# Fitting an antibody to a LysR family regulator

How does an antibody grip a surface where acids, bases and hydrocarbon lie side by side? Charged groups give up water reluctantly, so covering a nonpolar patch means accommodating its polar neighbours too. That is the problem posed by our target, a bacterial LysR family transcriptional regulator, of which we may be seeing just one domain.

The target sequence: MSITHLQSFVAVAEEGHVGRAALRLHLTQPPLSRHILALEDELGTPLFERVPKGMRLLPTGEALLQHARRILAEVEVATRTVREAAQGSGAASKPPAA

The starting antibody Fv: VH: QVQLQESGPGLVKPSETLSLTCTVSGGSDGFFNVSWIRQPPGKGLEWIGYILSSGSTLYNPSLRSRVTISVDTSKNQFSLKLSSVTAADTAVYYCARREPPGGSGGKLKTIWGQGTMVTVSS VL: DIQMTQSPSSLSASVGDRVTITCQASQDIDDLLNWYQQKPGKAPKLLIYDADTLQTGVPSRFSGSGSGTDFTFTISSLQPEDIATYYCQQLSSNQITFGLGTKVDIK

Co-folded model of the target and the binder:
Amino acid sequence: MSITHLQSFVAVAEEGHVGRAALRLHLTQPPLSRHILALEDELGTPLFERVPKGMRLLPTGEALLQHARRILAEVEVATRTVREAAQGSGAASKPPAA
Amino acid sequence: QVQLQESGPGLVKPSETLSLTCTVSGGSDGFFNVSWIRQPPGKGLEWIGYILSSGSTLYNPSLRSRVTISVDTSKNQFSLKLSSVTAADTAVYYCARREPPGGSGGKLKTIWGQGTMVTVSS
Amino acid sequence: DIQMTQSPSSLSASVGDRVTITCQASQDIDDLLNWYQQKPGKAPKLLIYDADTLQTGVPSRFSGSGSGTDFTFTISSLQPEDIATYYCQQLSSNQITFGLGTKVDIK
């Protein structure tokens, strides 16, 4: 399970549409679909139901979404903390408050 | 409710930098994007670019070399800078915010500002 | 780059008429197309996203259809408050493009 795969999962879950999720991630659809399939394979369960107009989150996917959001938020905090501790780069100064 | 207001100078001289601010009141901690769109008088809509809540940007290729979009989240403000302006940049400038459904049962939220006119003239 | 051809550029119709506007993309954009309404002096309003999904609060007389390259926007029964310019917008590439717009007037 990778941060990249979780980012793809959260984008698809929140947009409900693979094409919009791909645009949001600056990806095309094939790599995005592969990230979702890899997560489902690793977890041993589908996370989405494919429907005519996109992707609907299954209960398994809803459970993952809650955790995925927290994991990604913590990655953001960790990254910002390291960059602020480095101090030596004006370009890496504190990001806008969240 | 979320509200957006564009602000900045209404008159900009040729060759200078157009600088606008979109101030957002309200909003959630979730994912969103803020777009800048412009409309020359009597003409159609042109997308300038957007900034994601993550800080990532995407720009219209025809404007990319002159455009910077940025955010100051401490003030809930989104900035547009367009350098080296000419009369062709005279337009009403809009900001717009989009929040995706966010998961099961959520609704798409799309809010536009009222727009601000910018005239590029000597 | 993806070009959007919106037709017609303007039209006039009577109250109650069915109004149809089309957009054609220069390449396949799946269903990543929005329709906006803009009244004079106002910001655009999103009516339809993903080609055929009605935005919350938008009257059911508005509808959209299509996928790939050919898209249609319909007002089933034109009302006086529907006088506006309508724009399509594509979102399938590294750029986002509006159609040139269709001005709708009442006869």
């Amino acid at each position: 399970m990778s941060i990249t795969h979780l980012q793809s999962f959260v984008a698809v879950a929140e947009e409900g549409h693979v094409g919009r999720a791909a645009l949001r991630l600056h990806l095309t659809q094939p790599p995005l679909s592969r990230h979702i399939l890899a997560l489902e394979d690793e977890l041993g369960t589908p996370l989405f139901e494919r429907v005519p107009k996109g992707m609907r989150l299954l209960p398994t996917g809803e459970a993952l979404l809650q955790h995925a959001r927290r994991i990604l938020a913590e990655v953001e905090v960790a990254t910002r903390t390291v960059r602020e501790a480095a101090q030596g780069s004006g370009a890496a100064s504190k990001p806008p408050a969240a | 409710q979320v509200q957006l207001q564009e602000s900045g100078p209404g008159l900009v001289k040729p060759s200078e930098t157009l600088s606008l601010t979109c101030t957002v009141s309200g909003g959630s901690d979730g994912f969103f994007n803020v777009s800048w769109i412009r409309q020359p008088p009597g003409k159609g809509l042109e997308w300038i670019g957007y900034i994601l809540s993550s800080g990532s940007t995407l720009y219209n290729p025809s404007l990319r070399s002159r455009v910077t979009i940025s955010v100051d989240t401490s003030k809930n403000q989104f900035s547009l800078k367009l350098s080296s302006v000419t009369a062709a940049d005279t337009a009403v400038y809009y900001c717009a915010r989009r929040e995706p459904p966010g998961g099961s049962g959520g609704k798409l939220k799309t809010i536009w500002g009222q727009g601000t006119m910018v005239t590029v003239s000597s | 780059d993806i070009q959007m051809t919106q037709s017609p550029s303007s039209l006039s119709a009577s109250v109650g008429d069915r109004v149809t506007i089309t957009c054609q993309a220069s390449q396949d954009i799946d269903d990543l197309l929005n329709w906006y309404q803009q009244k004079p002096g106002k910001a655009p309003k999103l009516l339809i996203y993903d080609a055929d999904t009605l935005q919350t609060g938008v009257p059911s007389r508005f509808s959209g259809s299509g996928s790939g390259t050919d898209f249609t926007f319909t007002i089933s029964s034109l009302q006086p408050e529907d006088i506006a310019t309508y724009y399509c917008q594509q979102l399938s590439s590294n750029q986002i493009t509006f159609g040139l717009g269709t001005k709708v007037d009442i006869k």

Every structure here is a computer prediction, and every outcome is calculated from its interface rather than measured. Antibody residues carry H: or L: for the heavy or light chain, and target residues have no prefix. Numbering runs sequentially along each chain, following no antibody scheme.

At the start, the third heavy-chain loop lies against the target's acidic Glu14 and Glu15, light-chain aspartates face Arg20 and Lys53, and both chains meet at Leu23. A script picks the changes, and we compare each variant with the incumbent, the best design so far.

## 1. H:Leu58 and L:Asp52

We begin by changing H:leucine 58 to phenylalanine and L:aspartate 52 to tyrosine. The leucine grazes Leu23 and His26, while the aspartate forms a salt bridge with Lys53.

Predicted affinity falls sharply, and we keep the starting design. The variant has no reliable placement on the target. Losing the charge pair or adding aromatic bulk could be responsible.

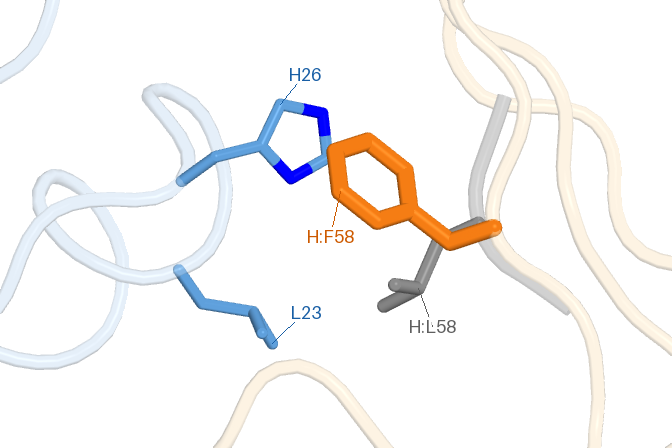
H:leucine 58 to phenylalanine is overlaid on the earlier pose, with the old side chain gray, the new one orange, and target residues Leu23 and His26 blue. The close-ups each come from a single predicted structure, whose polar contacts are dashed; some don't hold up in repeat predictions, and the text doesn't count them.

## 2. H:Tyr50 and H:Ser104

Now we change H:tyrosine 50 to tryptophan and H:serine 104 to proline. The tyrosine hydrogen-bonds to the backbone of Leu23, and the serine to Glu62.

This variant is predicted to bind better and becomes the incumbent. The tryptophan rests against Leu23, and the proline nestles among Val51, Lys53, Gly54, Met55 and Arg56. Meanwhile, H:Gly102 loses its bond to Arg69, and L:Asp31 and L:Asp50 lose polar links to Lys53. The new packing seems to outweigh those losses, though this comparison cannot divide the credit.

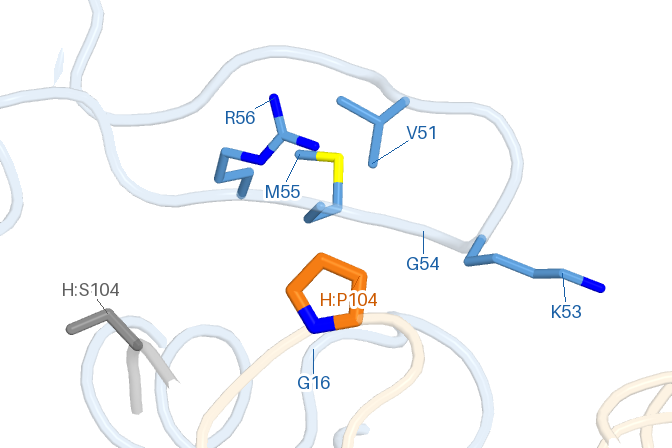
H:serine 104 to proline appears with Gly16, Val51, Lys53, Gly54, Met55 and Arg56, the old binder overlaid on the new pose.

## 3. H:Ser56 and H:Arg98

Next come H:serine 56 to aspartate and H:arginine 98 to proline. The serine hydrogen-bonds to His26. The arginine makes a salt bridge with Glu15, but also sits near the positive Arg20.

We expect a much weaker binder, so the incumbent stays. No dependable complex emerges. Proline removes the charge and restricts the backbone, a plausible cause, although the aspartate may contribute.

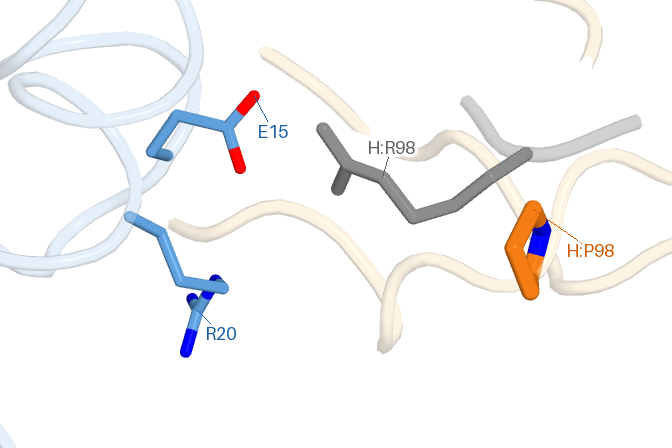
H:arginine 98 to proline is overlaid on the earlier pose beside Glu15 and Arg20.

## 4. H:Leu52

Take H:leucine 52 to aspartate. This leucine, in the second heavy-chain loop, only brushes Arg24 and His26.

The change is predicted to weaken binding greatly, and we drop it. The binding geometry becomes uncertain, so contacts cannot tell us why. Perhaps the leucine supports its loop in a way that an acid cannot, even with an arginine nearby.

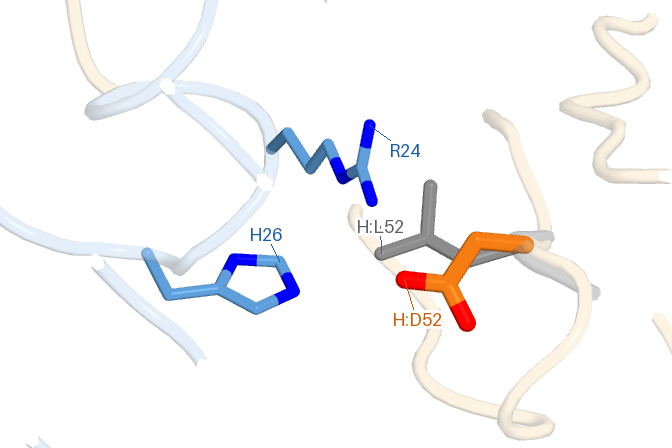
H:leucine 52 to aspartate is placed on the earlier pose near Arg24 and His26.

## 5. H:Lys107

Here we reverse a charge, changing H:lysine 107 to aspartate. The lysine belongs to the third heavy-chain loop and makes no lasting contact with the target.

Predicted affinity rises, and we carry the aspartate forward. It has no steady partner either, although H:Ser56 now packs against His26. The benefit is probably indirect, through loop shape or overall charge.

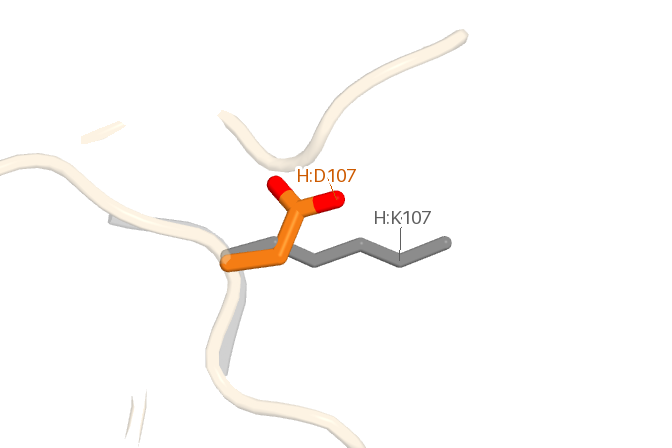
H:lysine 107 to aspartate is shown with no target residue close enough to draw.

## 6. L:Asp31 and L:Asp50

On the light chain, we change L:aspartate 31 to asparagine and L:aspartate 50 to proline. The former hydrogen-bonds to His17, and the latter pairs with Arg20.

The variant is predicted to bind far worse and is set aside. Its position on the target is unresolved. Removing negative charge near Arg20 is a likely cost, but proline might also distort the loop.

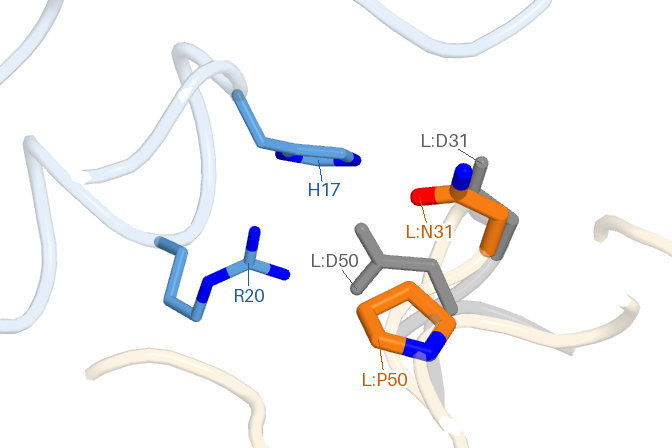
L:aspartate 31 to asparagine and L:aspartate 50 to proline are overlaid on the earlier pose with His17 and Arg20.

## 7. H:Pro101 and H:Gly105

Consider H:proline 101 to tyrosine with H:glycine 105 to tryptophan. The proline lies against Glu15, and the glycine just reaches Lys53.

Predicted affinity drops steeply, leaving the incumbent in place. We have no trustworthy new contacts to read. Proline and glycine often shape turns, so large aromatics may disrupt this loop's conformation.

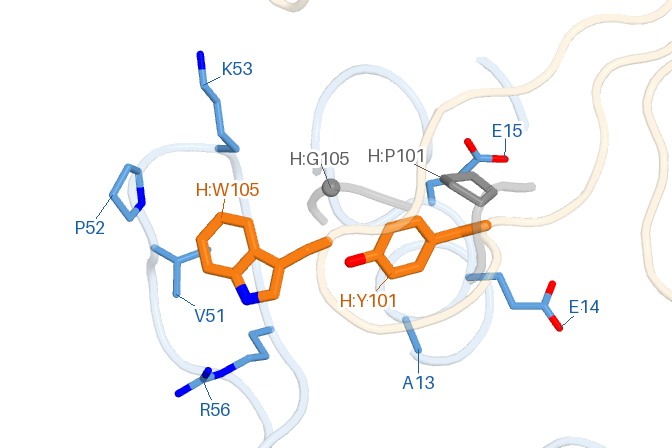
H:proline 101 to tyrosine and H:glycine 105 to tryptophan appear with target residues including Glu14, Glu15 and Lys53.

## 8. H:Arg98

What about H:arginine 98 to tyrosine alone? Recall that the arginine pairs with Glu15 while lying close to Arg20.

This is expected to be a weaker binder, so the arginine stays. Tyrosine finds no steady target contact. H:Gly103 loses its backbone bond to Glu14, and H:Pro104 trades Val51 and Lys53 for Leu57. Contacts gained with Arg69 and Arg20 apparently fail to compensate. The salt bridge seems worth the nearby repulsion, perhaps because it positions the loop.

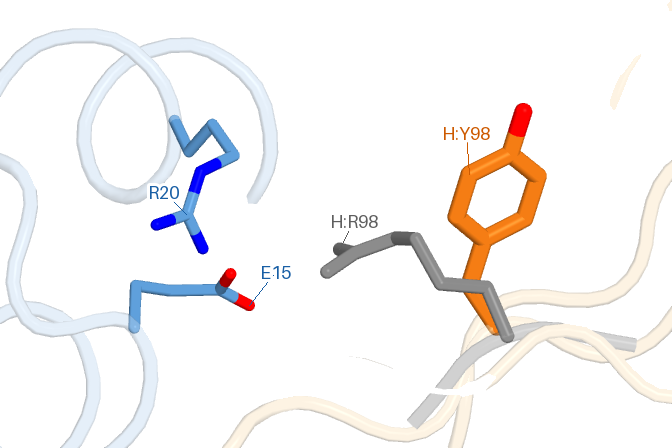
H:arginine 98 to tyrosine is shown with Glu15 and Arg20.

## 9. H:Pro104

We change H:proline 104 to glycine, removing the ring that lies against Val51 and the stretch from Lys53 to Arg56.

Binding is predicted to weaken greatly, and we retain proline. Glycine makes no persistent contact. Hydrogen bonds appear elsewhere, to Ala13 and Gln29, while some packing on His26 and Arg20 disappears. This isolated change suggests that the ring matters, probably for both its surface and its stiffness.

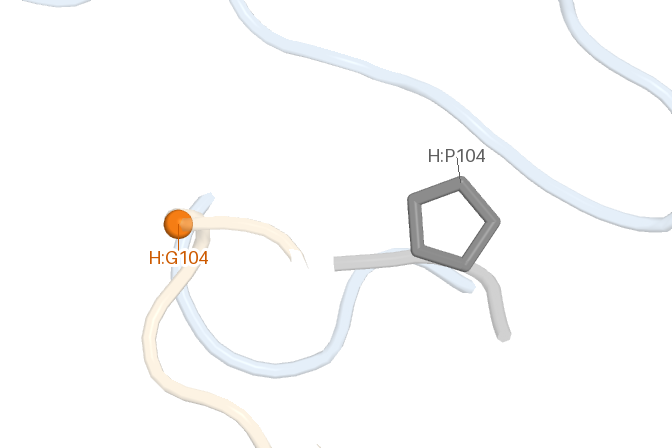
H:proline 104 to glycine is shown with the old binder on the new pose and no target residue within drawing range.

## 10. L:Asp50 and L:Thr53

Now we try L:aspartate 50 to glutamate and L:threonine 53 to serine. The aspartate forms a salt bridge with Arg20, and the threonine hydrogen-bonds to Lys53.

Predicted affinity falls a long way, and neither change is kept. Yet both interactions survive, and the glutamate also touches His17. L:Tyr49 loses its packing on Arg20, and H:Leu58 replaces H:Ser56 in packing against His26. These shifts do not readily explain so large a loss.

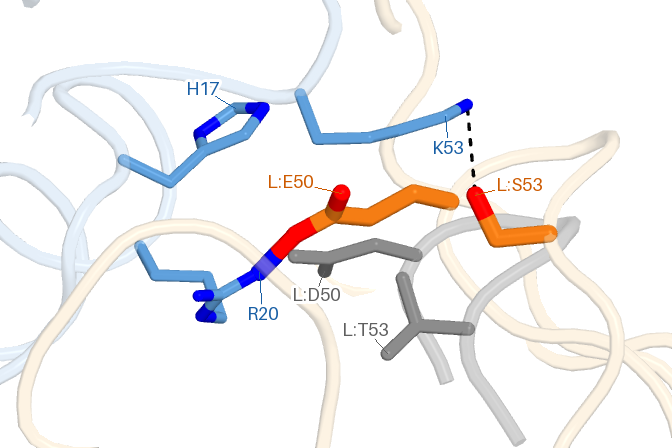
L:aspartate 50 to glutamate and L:threonine 53 to serine appear with His17, Arg20 and Lys53.

## 11. H:Ser56 and H:Pro101

This variant combines H:serine 56 to leucine with H:proline 101 to asparagine. The serine packs against His26 and hydrogen-bonds to it, while the proline rests on Glu15.

It is predicted to bind much worse, so the incumbent holds. No clear binding arrangement is found. Leucine lacks the hydroxyl and asparagine lacks the ring's constraint, and either loss could matter.

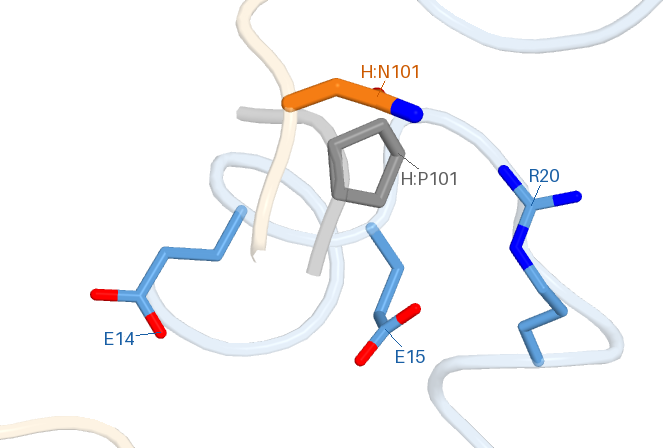
H:proline 101 to asparagine is shown near Glu14, Glu15 and Arg20.

## 12. H:Pro101

We now change only H:proline 101 to glutamate, at that same contact with Glu15.

The expected result is a far weaker binder, which we discard. The complex cannot be modelled with confidence. Repulsion from Glu14 and Glu15 is plausible, but loss of the ring would also fit the paired variants carrying tyrosine and asparagine here.

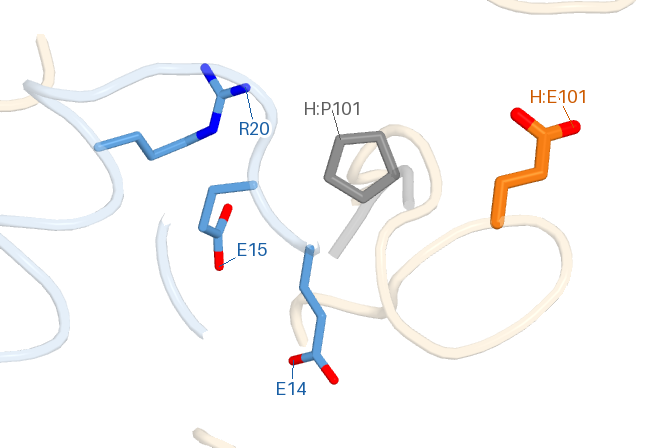
H:proline 101 to glutamate is superimposed on the earlier pose with Glu14, Glu15 and Arg20.

## 13. H:Arg98 and H:Pro100

Next we pair H:arginine 98 to lysine with H:proline 100 to glutamate. The arginine bridges to Glu15, and the proline lies across Glu14 and Glu15.

Predicted affinity plunges, and both original residues stay. We get no credible pose. Lysine keeps the charge with less reach, while glutamate brings an acid toward other acids. We cannot separate these possible costs.

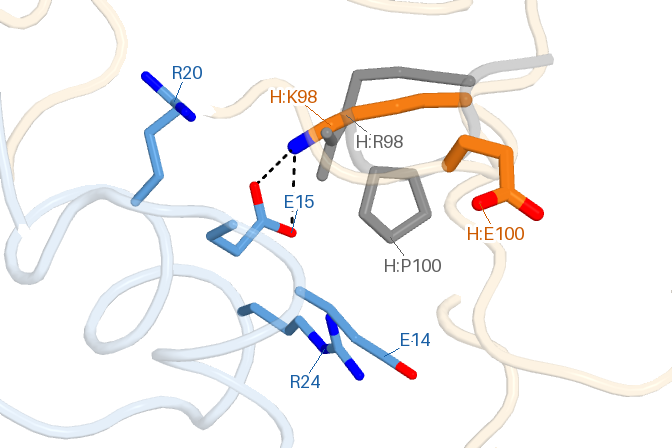
H:arginine 98 to lysine and H:proline 100 to glutamate appear with Glu14, Glu15, Arg20 and Arg24.

## 14. H:Asn33

In the first heavy-chain loop, we change H:asparagine 33 to phenylalanine. The asparagine has no consistent partner on the target.

The change is predicted to strengthen binding, giving us a new incumbent. Phenylalanine joins H:Phe31 against Arg24. Elsewhere, L:Asp30 gains a hydrogen bond to Gln29 and L:Asp50 packs against His17, while H:Ser56 loses its packing on His26. Aromatic rings suit arginine's flat head and hydrocarbon stem, which may explain the gain.

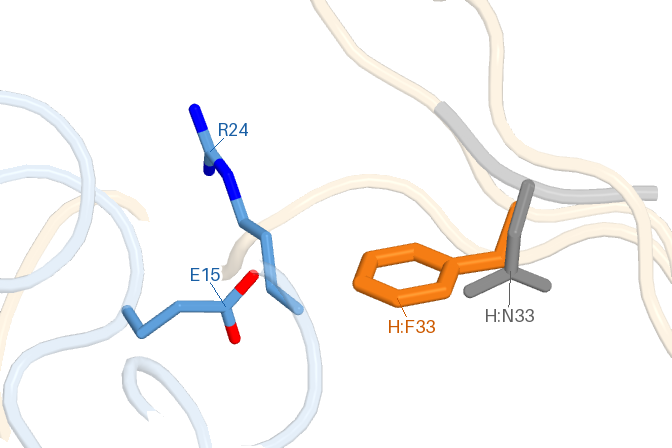
H:asparagine 33 to phenylalanine is shown with Glu15 and Arg24.

## 15. L:Asp50

Suppose we change L:aspartate 50 to lysine. The aspartate lies against His17 and Arg20, forming a salt bridge with the latter.

Predicted binding is far worse, so we keep aspartate. The variant has no convincing placement. Lysine probably turns attraction to Arg20 into repulsion, though the earlier glutamate variant cautions that charge may not be everything here.

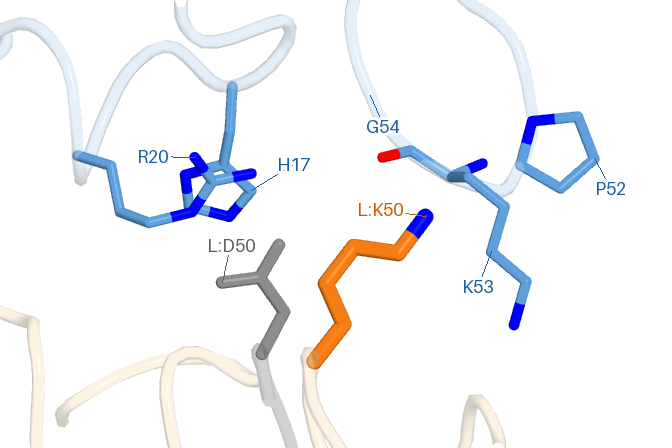
L:aspartate 50 to lysine is overlaid on the earlier pose with His17, Arg20, Pro52, Lys53 and Gly54.

## 16. H:Leu108 and L:Leu91

We change H:leucine 108 to threonine and L:leucine 91 to isoleucine. The heavy-chain leucine skims Arg20, and the light-chain one presses on Leu23.

This variant is expected to be a much weaker binder and is dropped. Threonine makes no steady contact, isoleucine touches Arg20 and Leu23, and H:Leu58 gains packing on His26. The contacts offer little explanation. Both replacements branch next to the backbone, which might disturb the antibody's own packing.

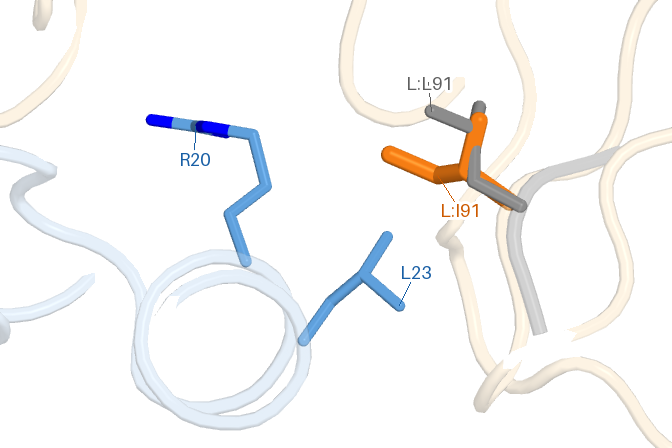
L:leucine 91 to isoleucine appears beside Arg20 and Leu23.

## 17. H:Pro104

Now take H:proline 104 to leucine. The proline covers Val51 and Lys53 through Arg56.

Predicted affinity falls, and the incumbent remains. Leucine holds Gly54, Met55 and Arg56 but misses Val51 and Lys53. L:Asp31 and L:Asp50 regain their polar links to Lys53, while L:Asp50 leaves His17. Taken with serine and glycine, this suggests a preference for nonpolar packing from a compact, rigid ring.

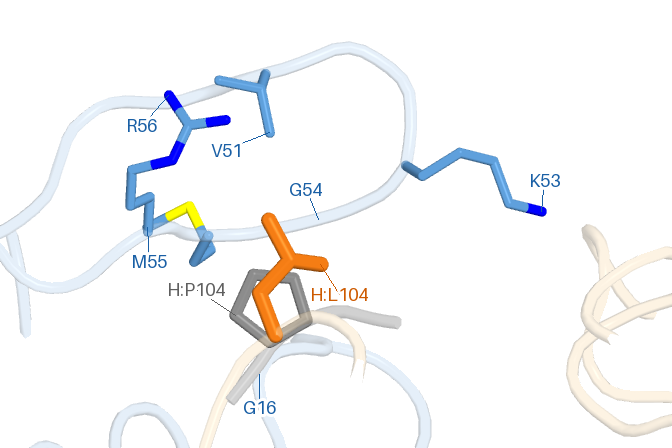
H:proline 104 to leucine is shown with Gly16, Val51, Lys53, Gly54, Met55 and Arg56.

## 18. H:Pro100

We change H:proline 100 to isoleucine, where the ring rests against Glu14 and Glu15.

This is predicted to weaken binding severely, so proline stays. Isoleucine touches Glu14 but no longer Glu15. As in the glutamate variant, losing proline's shape and backbone constraint may unsettle the loop.

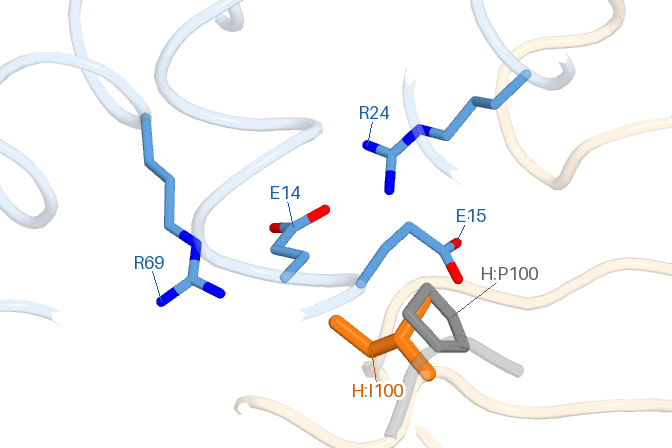
H:proline 100 to isoleucine appears with Glu14, Glu15, Arg24 and Arg69.

## What this target wants

Our best design is variant 14: VH: QVQLQESGPGLVKPSETLSLTCTVSGGSDGFFFVSWIRQPPGKGLEWIGWILSSGSTLYNPSLRSRVTISVDTSKNQFSLKLSSVTAADTAVYYCARREPPGGPGGDLKTIWGQGTMVTVSS VL: DIQMTQSPSSLSASVGDRVTITCQASQDIDDLLNWYQQKPGKAPKLLIYDADTLQTGVPSRFSGSGSGTDFTFTISSLQPEDIATYYCQQLSSNQITFGLGTKVDIK

It carries H:tyrosine 50 to tryptophan, H:serine 104 to proline, H:lysine 107 to aspartate and H:asparagine 33 to phenylalanine, and it is predicted to bind far better than the starting antibody.

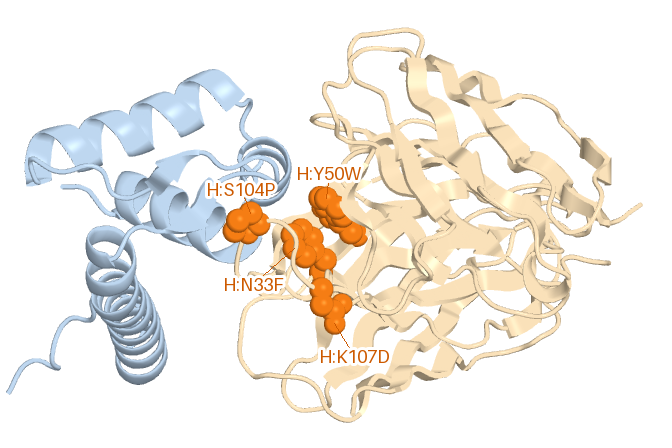
The whole final complex shows the target in pale blue, the binder in pale orange, and side chains that differ from the start as orange spheres.

The predictions favor a third heavy-chain loop shaped by prolines. H:Pro100 and H:Pro101 sit on the acidic patch of Glu14 and Glu15, H:Arg98 supplies a countercharge, and the backbones of H:Gly102 and H:Gly103 bond to Glu14. H:Pro104 covers the surface around Gly54. Away from direct contact, aspartate is preferred to lysine at H:107.

Around Leu23 and Arg24, they favor aromatic and nonpolar side chains: H:Phe31 and H:Phe33 against the arginine, H:Trp50 and L:Leu91 against the leucine. Short polar side chains complete the modelled interface, with L:Asp50 at Arg20, L:Asp31 at His17, L:Asp30 at Gln29 and H:Ser56 at His26. Several of these positions are never tested alone, so their exact needs remain uncertain.

The predictions argue against replacing those prolines, removing the partner of Glu15, putting a positive charge at L:50 or putting an acid at H:52. Even conservative pairs of changes can sharply lower predicted affinity, so this surface appears to want a close match in shape as well as charge.